A proline in an exposed loop, ringed by antibody side chains, is the landmark of this binding site. It belongs to the target, a helix-turn-helix DNA-binding domain protein from Gordonvirus, and the binder is an antibody Fv. Every structure and outcome here is a computed prediction, with nothing measured at the bench.

Target sequence: MGKSSPTKLQLKHIPNHKLLAIMHQFQEHSRNDTVHFSVLKLWLCPPIPEKLLLRKLQTLEDKRWIESYGPAGRLYRAVIR

Starting design: VH: QVQLQESGPGLVKPSETLSLTCTVSGFLVKYYSWHWVRQAPGKGLEWLGVIELRGNARYNTPFTSRLTISVDTSKNQFSLKLSSVTAADTAVYYCARRSGHSLAHWGQGTLVTVSS VL: EIVLTQSPDFQSVTPKEKVTITCRASQSVSYDLHWYQQKPDQSPKLLIKHADDLESGIPSRFSGSGSGTDFTLTINSLEAEDAATYYCQQSYSQTLTFGQGTKLEIK

Computed backbone of the complex, before any changes:
């Protein structure tokens, strides 16, 4: 990838509904209606910094729009459409 | 405002089963994952295990044969049973709730002493 | 299992000084490293999540940095109430582990 890509993803979030839609897309093709953090990371990072993805997921979980599973909380399910 | 409170006997005889309950207010236990962590006197924190929303439990490796974590949704509680205890199991036992990837809410802890 | 090694084990510090505590992981934990404060006879209290994200209600003199295997907790201008034991904890693996702790005392 070229070095000329914009860095305007400063502290820019993914819009909540876009992230939820992506999560639903992966959930529809999973046996457990979940998506692993590593899948989200692979799909979104880059260009999104991993720390911003982590913070967004925590924000959505605090709103109870998503749930997390596993001892480390790395499996996710969007519960709001 | 989440509140977690551990309860159970403070003294357990060797070879018996240590049994603790965590009573939760402010959140329904069925919607979250719940952890047990212990701390021997003067020592560091040791993660014991977790019970998840659907009742699945996962235990730290040294405890897989002795530890059971369960949930009672009607009482809004979750529990720990540790069998065949020894003096090495003397510790303060904490219940905790995970938020995101970290343990954001903790009970105040309860000391369990294993002694003859 | 991922081993977390803190340094130092113990530090006696003067109020208003800057304190730095390190945590080294035996393998990369990405940003899944959290810091807790535990005062005598109290439960642990979450200070910093994901290496550098300050928990709500925690004073801004606390900060964190690092990723991968090397992490730092900094207390800028130590206060007497900060005397406590500090633990790092990783949530990268399926088995959660804590560092051995760093005890801070006031001189």

Binder residues are labeled heavy or light and numbered sequentially along each chain. Each design is compared with the template, the best design so far.

## Design 1: heavy 53

The modeled complex suggests that L to R at heavy position 53 loosens binding. In the template, this CDR-H2 leucine rests against target Y69. The arginine variant cannot be placed reliably, so the loss of a nonpolar contact is only a possible cause.

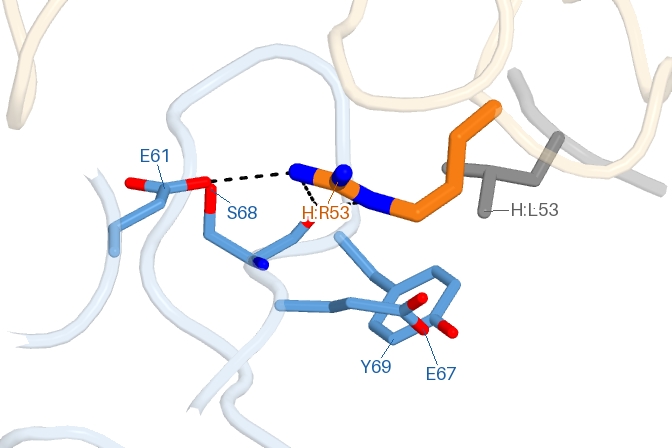
L to R at heavy 53, with the old side chain gray, the new one orange, and target E61, E67, S68 and Y69 blue. Only one of the repeated predictions is pictured each time, with dashes for its possible hydrogen bonds; the discussion ignores those that don't recur across predictions.

## Design 2: heavy 98

Predicted binding with R to Y at heavy position 98 is far worse than the template's. This CDR-H3 arginine hydrogen-bonds to target S68 and the backbone of S68 and G70, while lying against G73. Tyrosine yields no dependable model, and its rigid ring probably cannot reproduce those bonds.

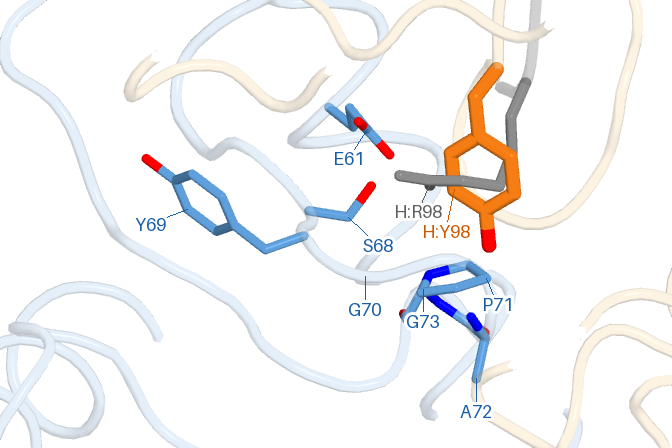
R to Y at heavy 98, near target S68, G70 and G73.

## Design 3: heavy 98

The variant with R to K at heavy position 98 shows reduced predicted binding. Its pose is uncertain, but lysine keeps the positive charge. This suggests that the target loop also needs arginine's broad fan of hydrogen-bond donors.

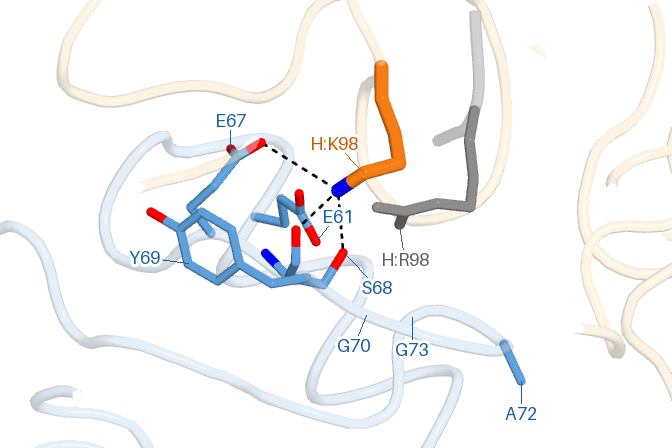
R to K at heavy 98, beside target S68, Y69 and G70.

## Design 4: heavy 98

With R to N at heavy position 98, the binder's hold is expected to loosen sharply. No trustworthy pose emerges. Asparagine can donate hydrogen bonds, but it is neutral and probably too short to reach arginine's partners.

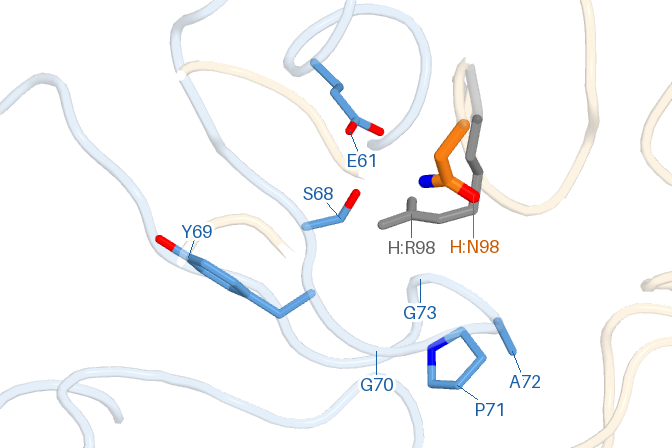
R to N at heavy 98, laid onto the template's pose, with target S68, G70 and G73.

## Design 5: light 94

Q to D at light position 94 probably leaves the binder gripping more tightly, according to the prediction. The CDR-L3 glutamine only grazes target P71, whereas the shorter aspartate settles against it.

Elsewhere, heavy L53 gains contact with target E67, and light H50 gains a backbone hydrogen bond to target K51. Hydrogen bonds from heavy R98 to target G70 and from heavy G100 to target E61 disappear. A closer fit at the proline may contribute, though these shifts blur the cause. This design becomes the template.

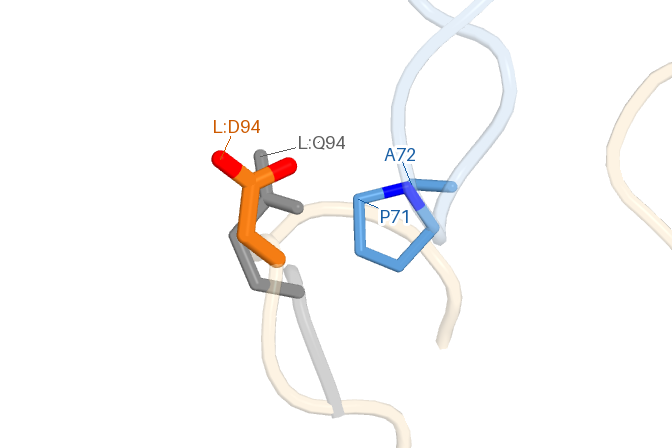
Q to D at light 94, with target P71 and A72.

## Design 6: heavy 31

Y to D at heavy position 31 sends predicted binding up. The CDR-H1 tyrosine simply leans on target R64. Aspartate keeps that contact and adds a salt bridge and a backbone hydrogen bond to the same residue, so charge pairing likely explains the gain. The mutation joins light D94 in the template.

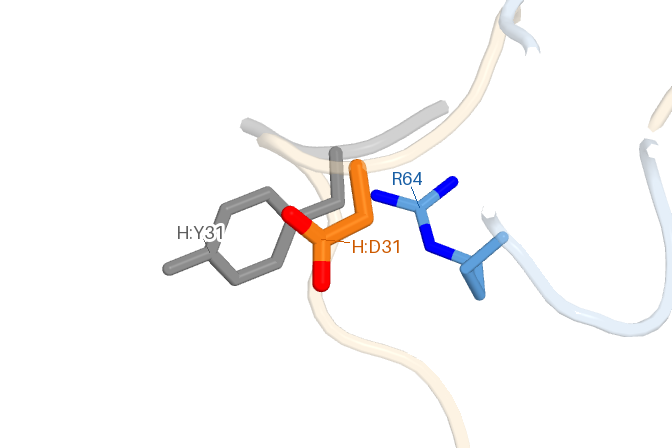
Y to D at heavy 31, with target R64.

## Design 7: light 94

Modeling suggests that D to I at light position 94 greatly loosens binding. Isoleucine only brushes target P71, where aspartate sits snugly. A hydrophobic group might seem a natural partner for proline, but the three residues tried here point toward a short, acidic one. The contacts alone do not explain so large a drop.

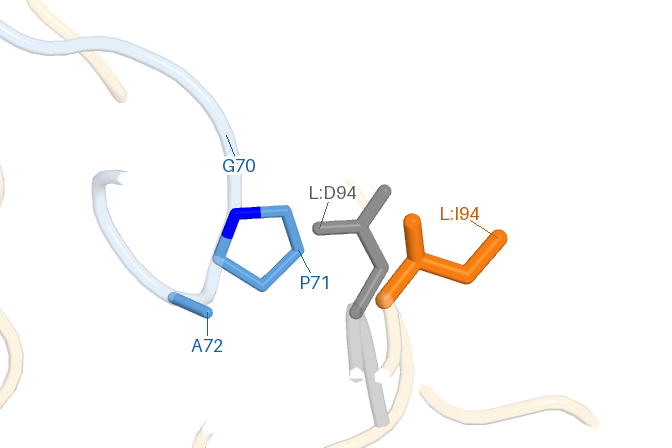
D to I at light 94, near target G70, P71 and A72.

## Design 8: light 32

Computed binding for D to R at light position 32 is far worse than the template's. This CDR-L1 aspartate forms a salt bridge with target R74. The variant has no reliable pose, but reversing the charge presumably turns attraction into repulsion.

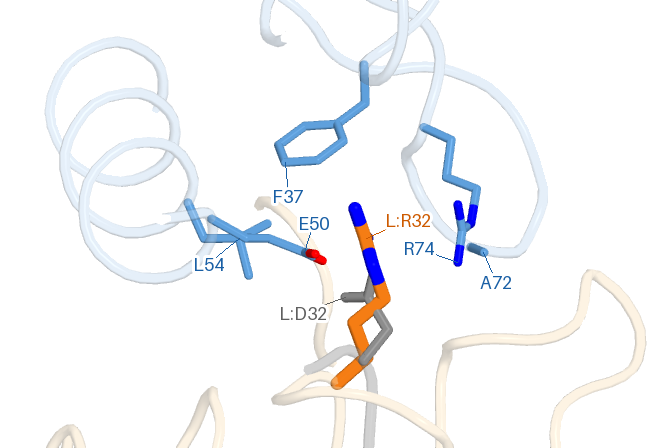
D to R at light 32, with target F37, E50, L54 and R74.

## Design 9: heavy 99

The variant with S to T at heavy position 99 shows weaker modeled binding. The CDR-H3 serine skims target Q58 and D62, while threonine skims only Q58. Heavy R54 even gains a hydrogen bond to target Y69, so the contacts offer no clear explanation.

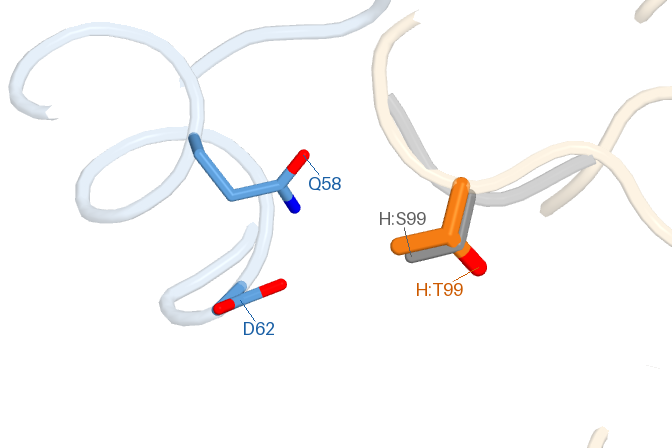
S to T at heavy 99, beside target Q58 and D62.

## Design 10: light 32

Given D to W at light position 32, the hold is predicted to slacken greatly. Tryptophan presses against target F37, L54 and R74 but gives up the salt bridge to R74. Among other shifts, light Y31 loses contact with target E50, and heavy R54 moves its salt bridge from target E67 to D33. Both substitutions at light 32 remove the acid, and added surface contact apparently cannot replace it.

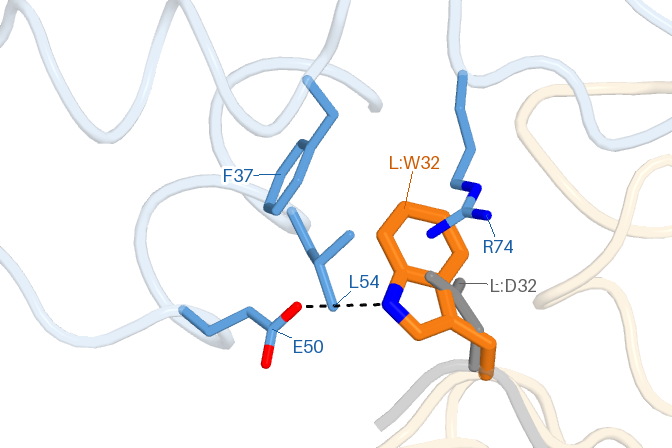
D to W at light 32, with target F37, E50, L54 and R74.

## Design 11: light 91

S to Y at light position 91 is expected to leave the binder less tightly attached. Either residue touches target A72 from CDR-L3. With tyrosine, however, heavy H101 loses its hydrogen bond and packing with target G73, and light Y31 parts from target E50. The larger ring may displace its neighbors, outweighing new contacts between heavy R54 and target Y69.

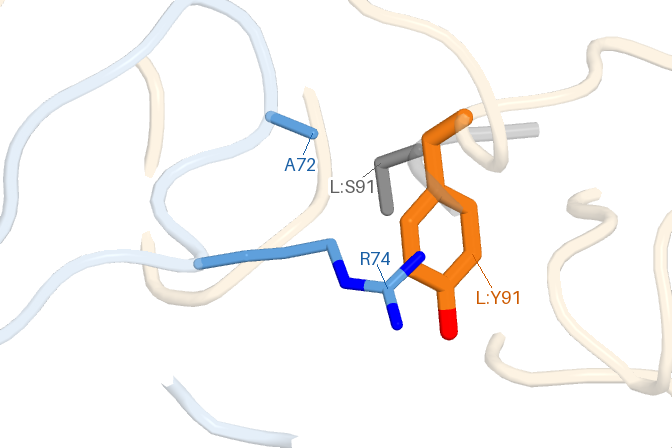
S to Y at light 91, near target A72 and R74.

## Design 12: heavy 100

G to L at heavy position 100 raises computed binding over the template's. Lacking a side chain, this CDR-H3 glycine makes only glancing contacts. Leucine nestles against L57, Q58 and E61 on a target helix and Y76 on a strand, and the backbone hydrogen bond to E61 returns. It probably fills vacant space with nonpolar surface.

Heavy R54 also trades its salt bridge with target E67 for contacts with target N32 and Y69. Heavy L100 is carried forward in the template.

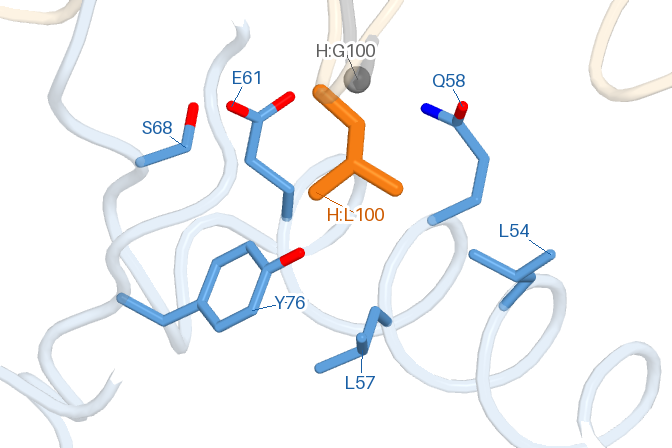
G to L at heavy 100, among target L57, Q58, E61 and Y76.

## Design 13: heavy 98

The prediction suggests that R to W at heavy position 98 weakens binding severely. In this template, arginine hydrogen-bonds to the target backbone at S68, G70 and P71. Tryptophan gives no convincing pose and, like the other replacements, presumably cannot supply that network.

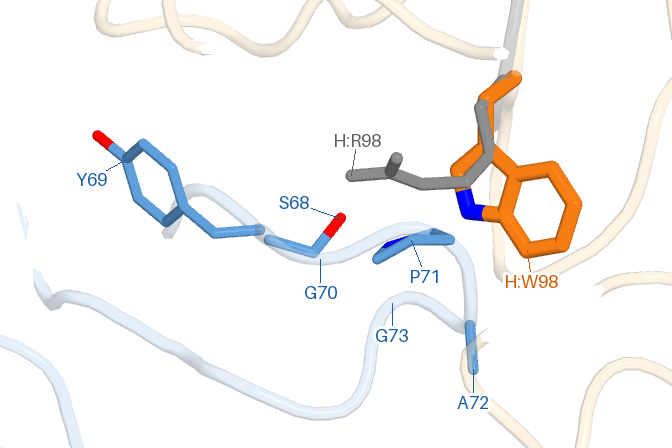
R to W at heavy 98, with target S68 through G73.

## Design 14: heavy 54

Predicted binding with R to K at heavy position 54 roughly equals the template's. Lysine loses this CDR-H2 arginine's hydrogen bonds to target Y69 and the N32 backbone, but still lies against Y69 and near the like-charged target R77. Those bonds seem to add little. The template keeps arginine.

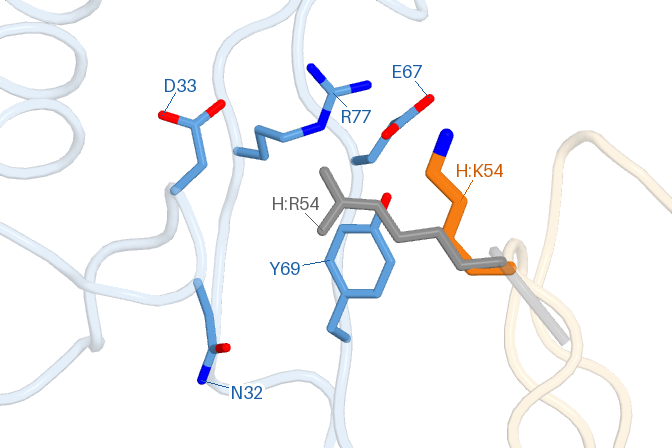
R to K at heavy 54, near target N32, Y69 and R77.

## Design 15: light 93

The variant with S to V at light position 93 shows essentially unchanged modeled binding. Both residues scarcely reach target A72 from CDR-L3, which likely explains the indifference. Serine stays.

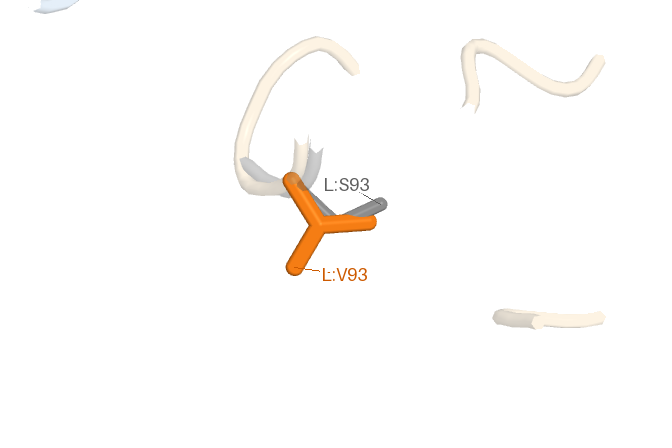
S to V at light 93, with no target residue close enough to draw.

## Design 16: heavy 50

With V to L at heavy position 50, the binder's hold is expected to stay about level. Both side chains meet target P71 from CDR-H2. Heavy E52 stops packing against target G70, and light Y31 against target L54, at no evident cost. The template retains valine.

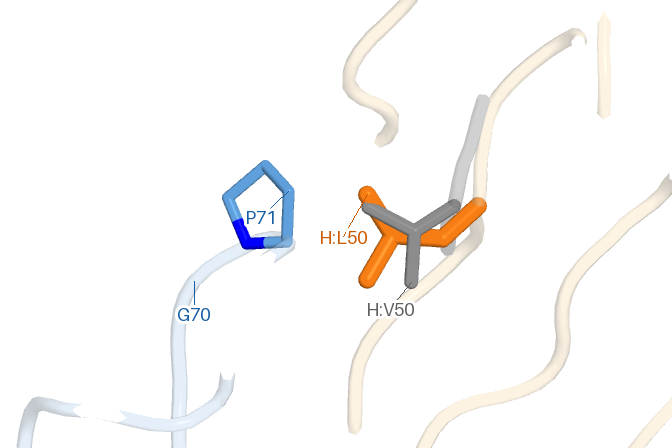
V to L at heavy 50, with target G70 and P71.

## The resulting binder

Design 12 is the best overall, with predicted binding far better than the starting design's. It combines Q to D at light 94, Y to D at heavy 31 and G to L at heavy 100.

Final design: VH: QVQLQESGPGLVKPSETLSLTCTVSGFLVKDYSWHWVRQAPGKGLEWLGVIELRGNARYNTPFTSRLTISVDTSKNQFSLKLSSVTAADTAVYYCARRSLHSLAHWGQGTLVTVSS VL: EIVLTQSPDFQSVTPKEKVTITCRASQSVSYDLHWYQQKPDQSPKLLIKHADDLESGIPSRFSGSGSGTDFTLTINSLEAEDAATYYCQQSYSDTLTFGQGTKLEIK

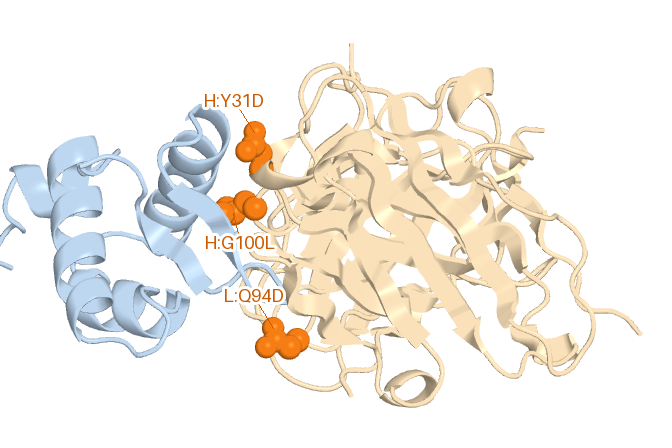
The final complex, with the target pale blue, the binder pale orange and the side chains that differ from the start as orange spheres.

## What this target wants

The predictions favor a binder that encloses the target loop from G70 to R74. Arginine at heavy 98 bonds to its backbone, and even lysine falls short there. Heavy H35, W47, V50 and R58 surround target P71 together with light L96 and light 94, where aspartate is preferred.

They also favor acids opposite two target arginines, with aspartate at light 32 for R74 and at heavy 31 for R64. Leucine suits heavy 100, against target L57 and Y76, and heavy 53, against target Y69.

The modest swaps tried at heavy 50, heavy 54 and light 93 appear neutral. The predictions argue against replacing heavy R98 or light D32, enlarging the serines at light 91 and heavy 99, and placing arginine at heavy 53 or isoleucine at light 94.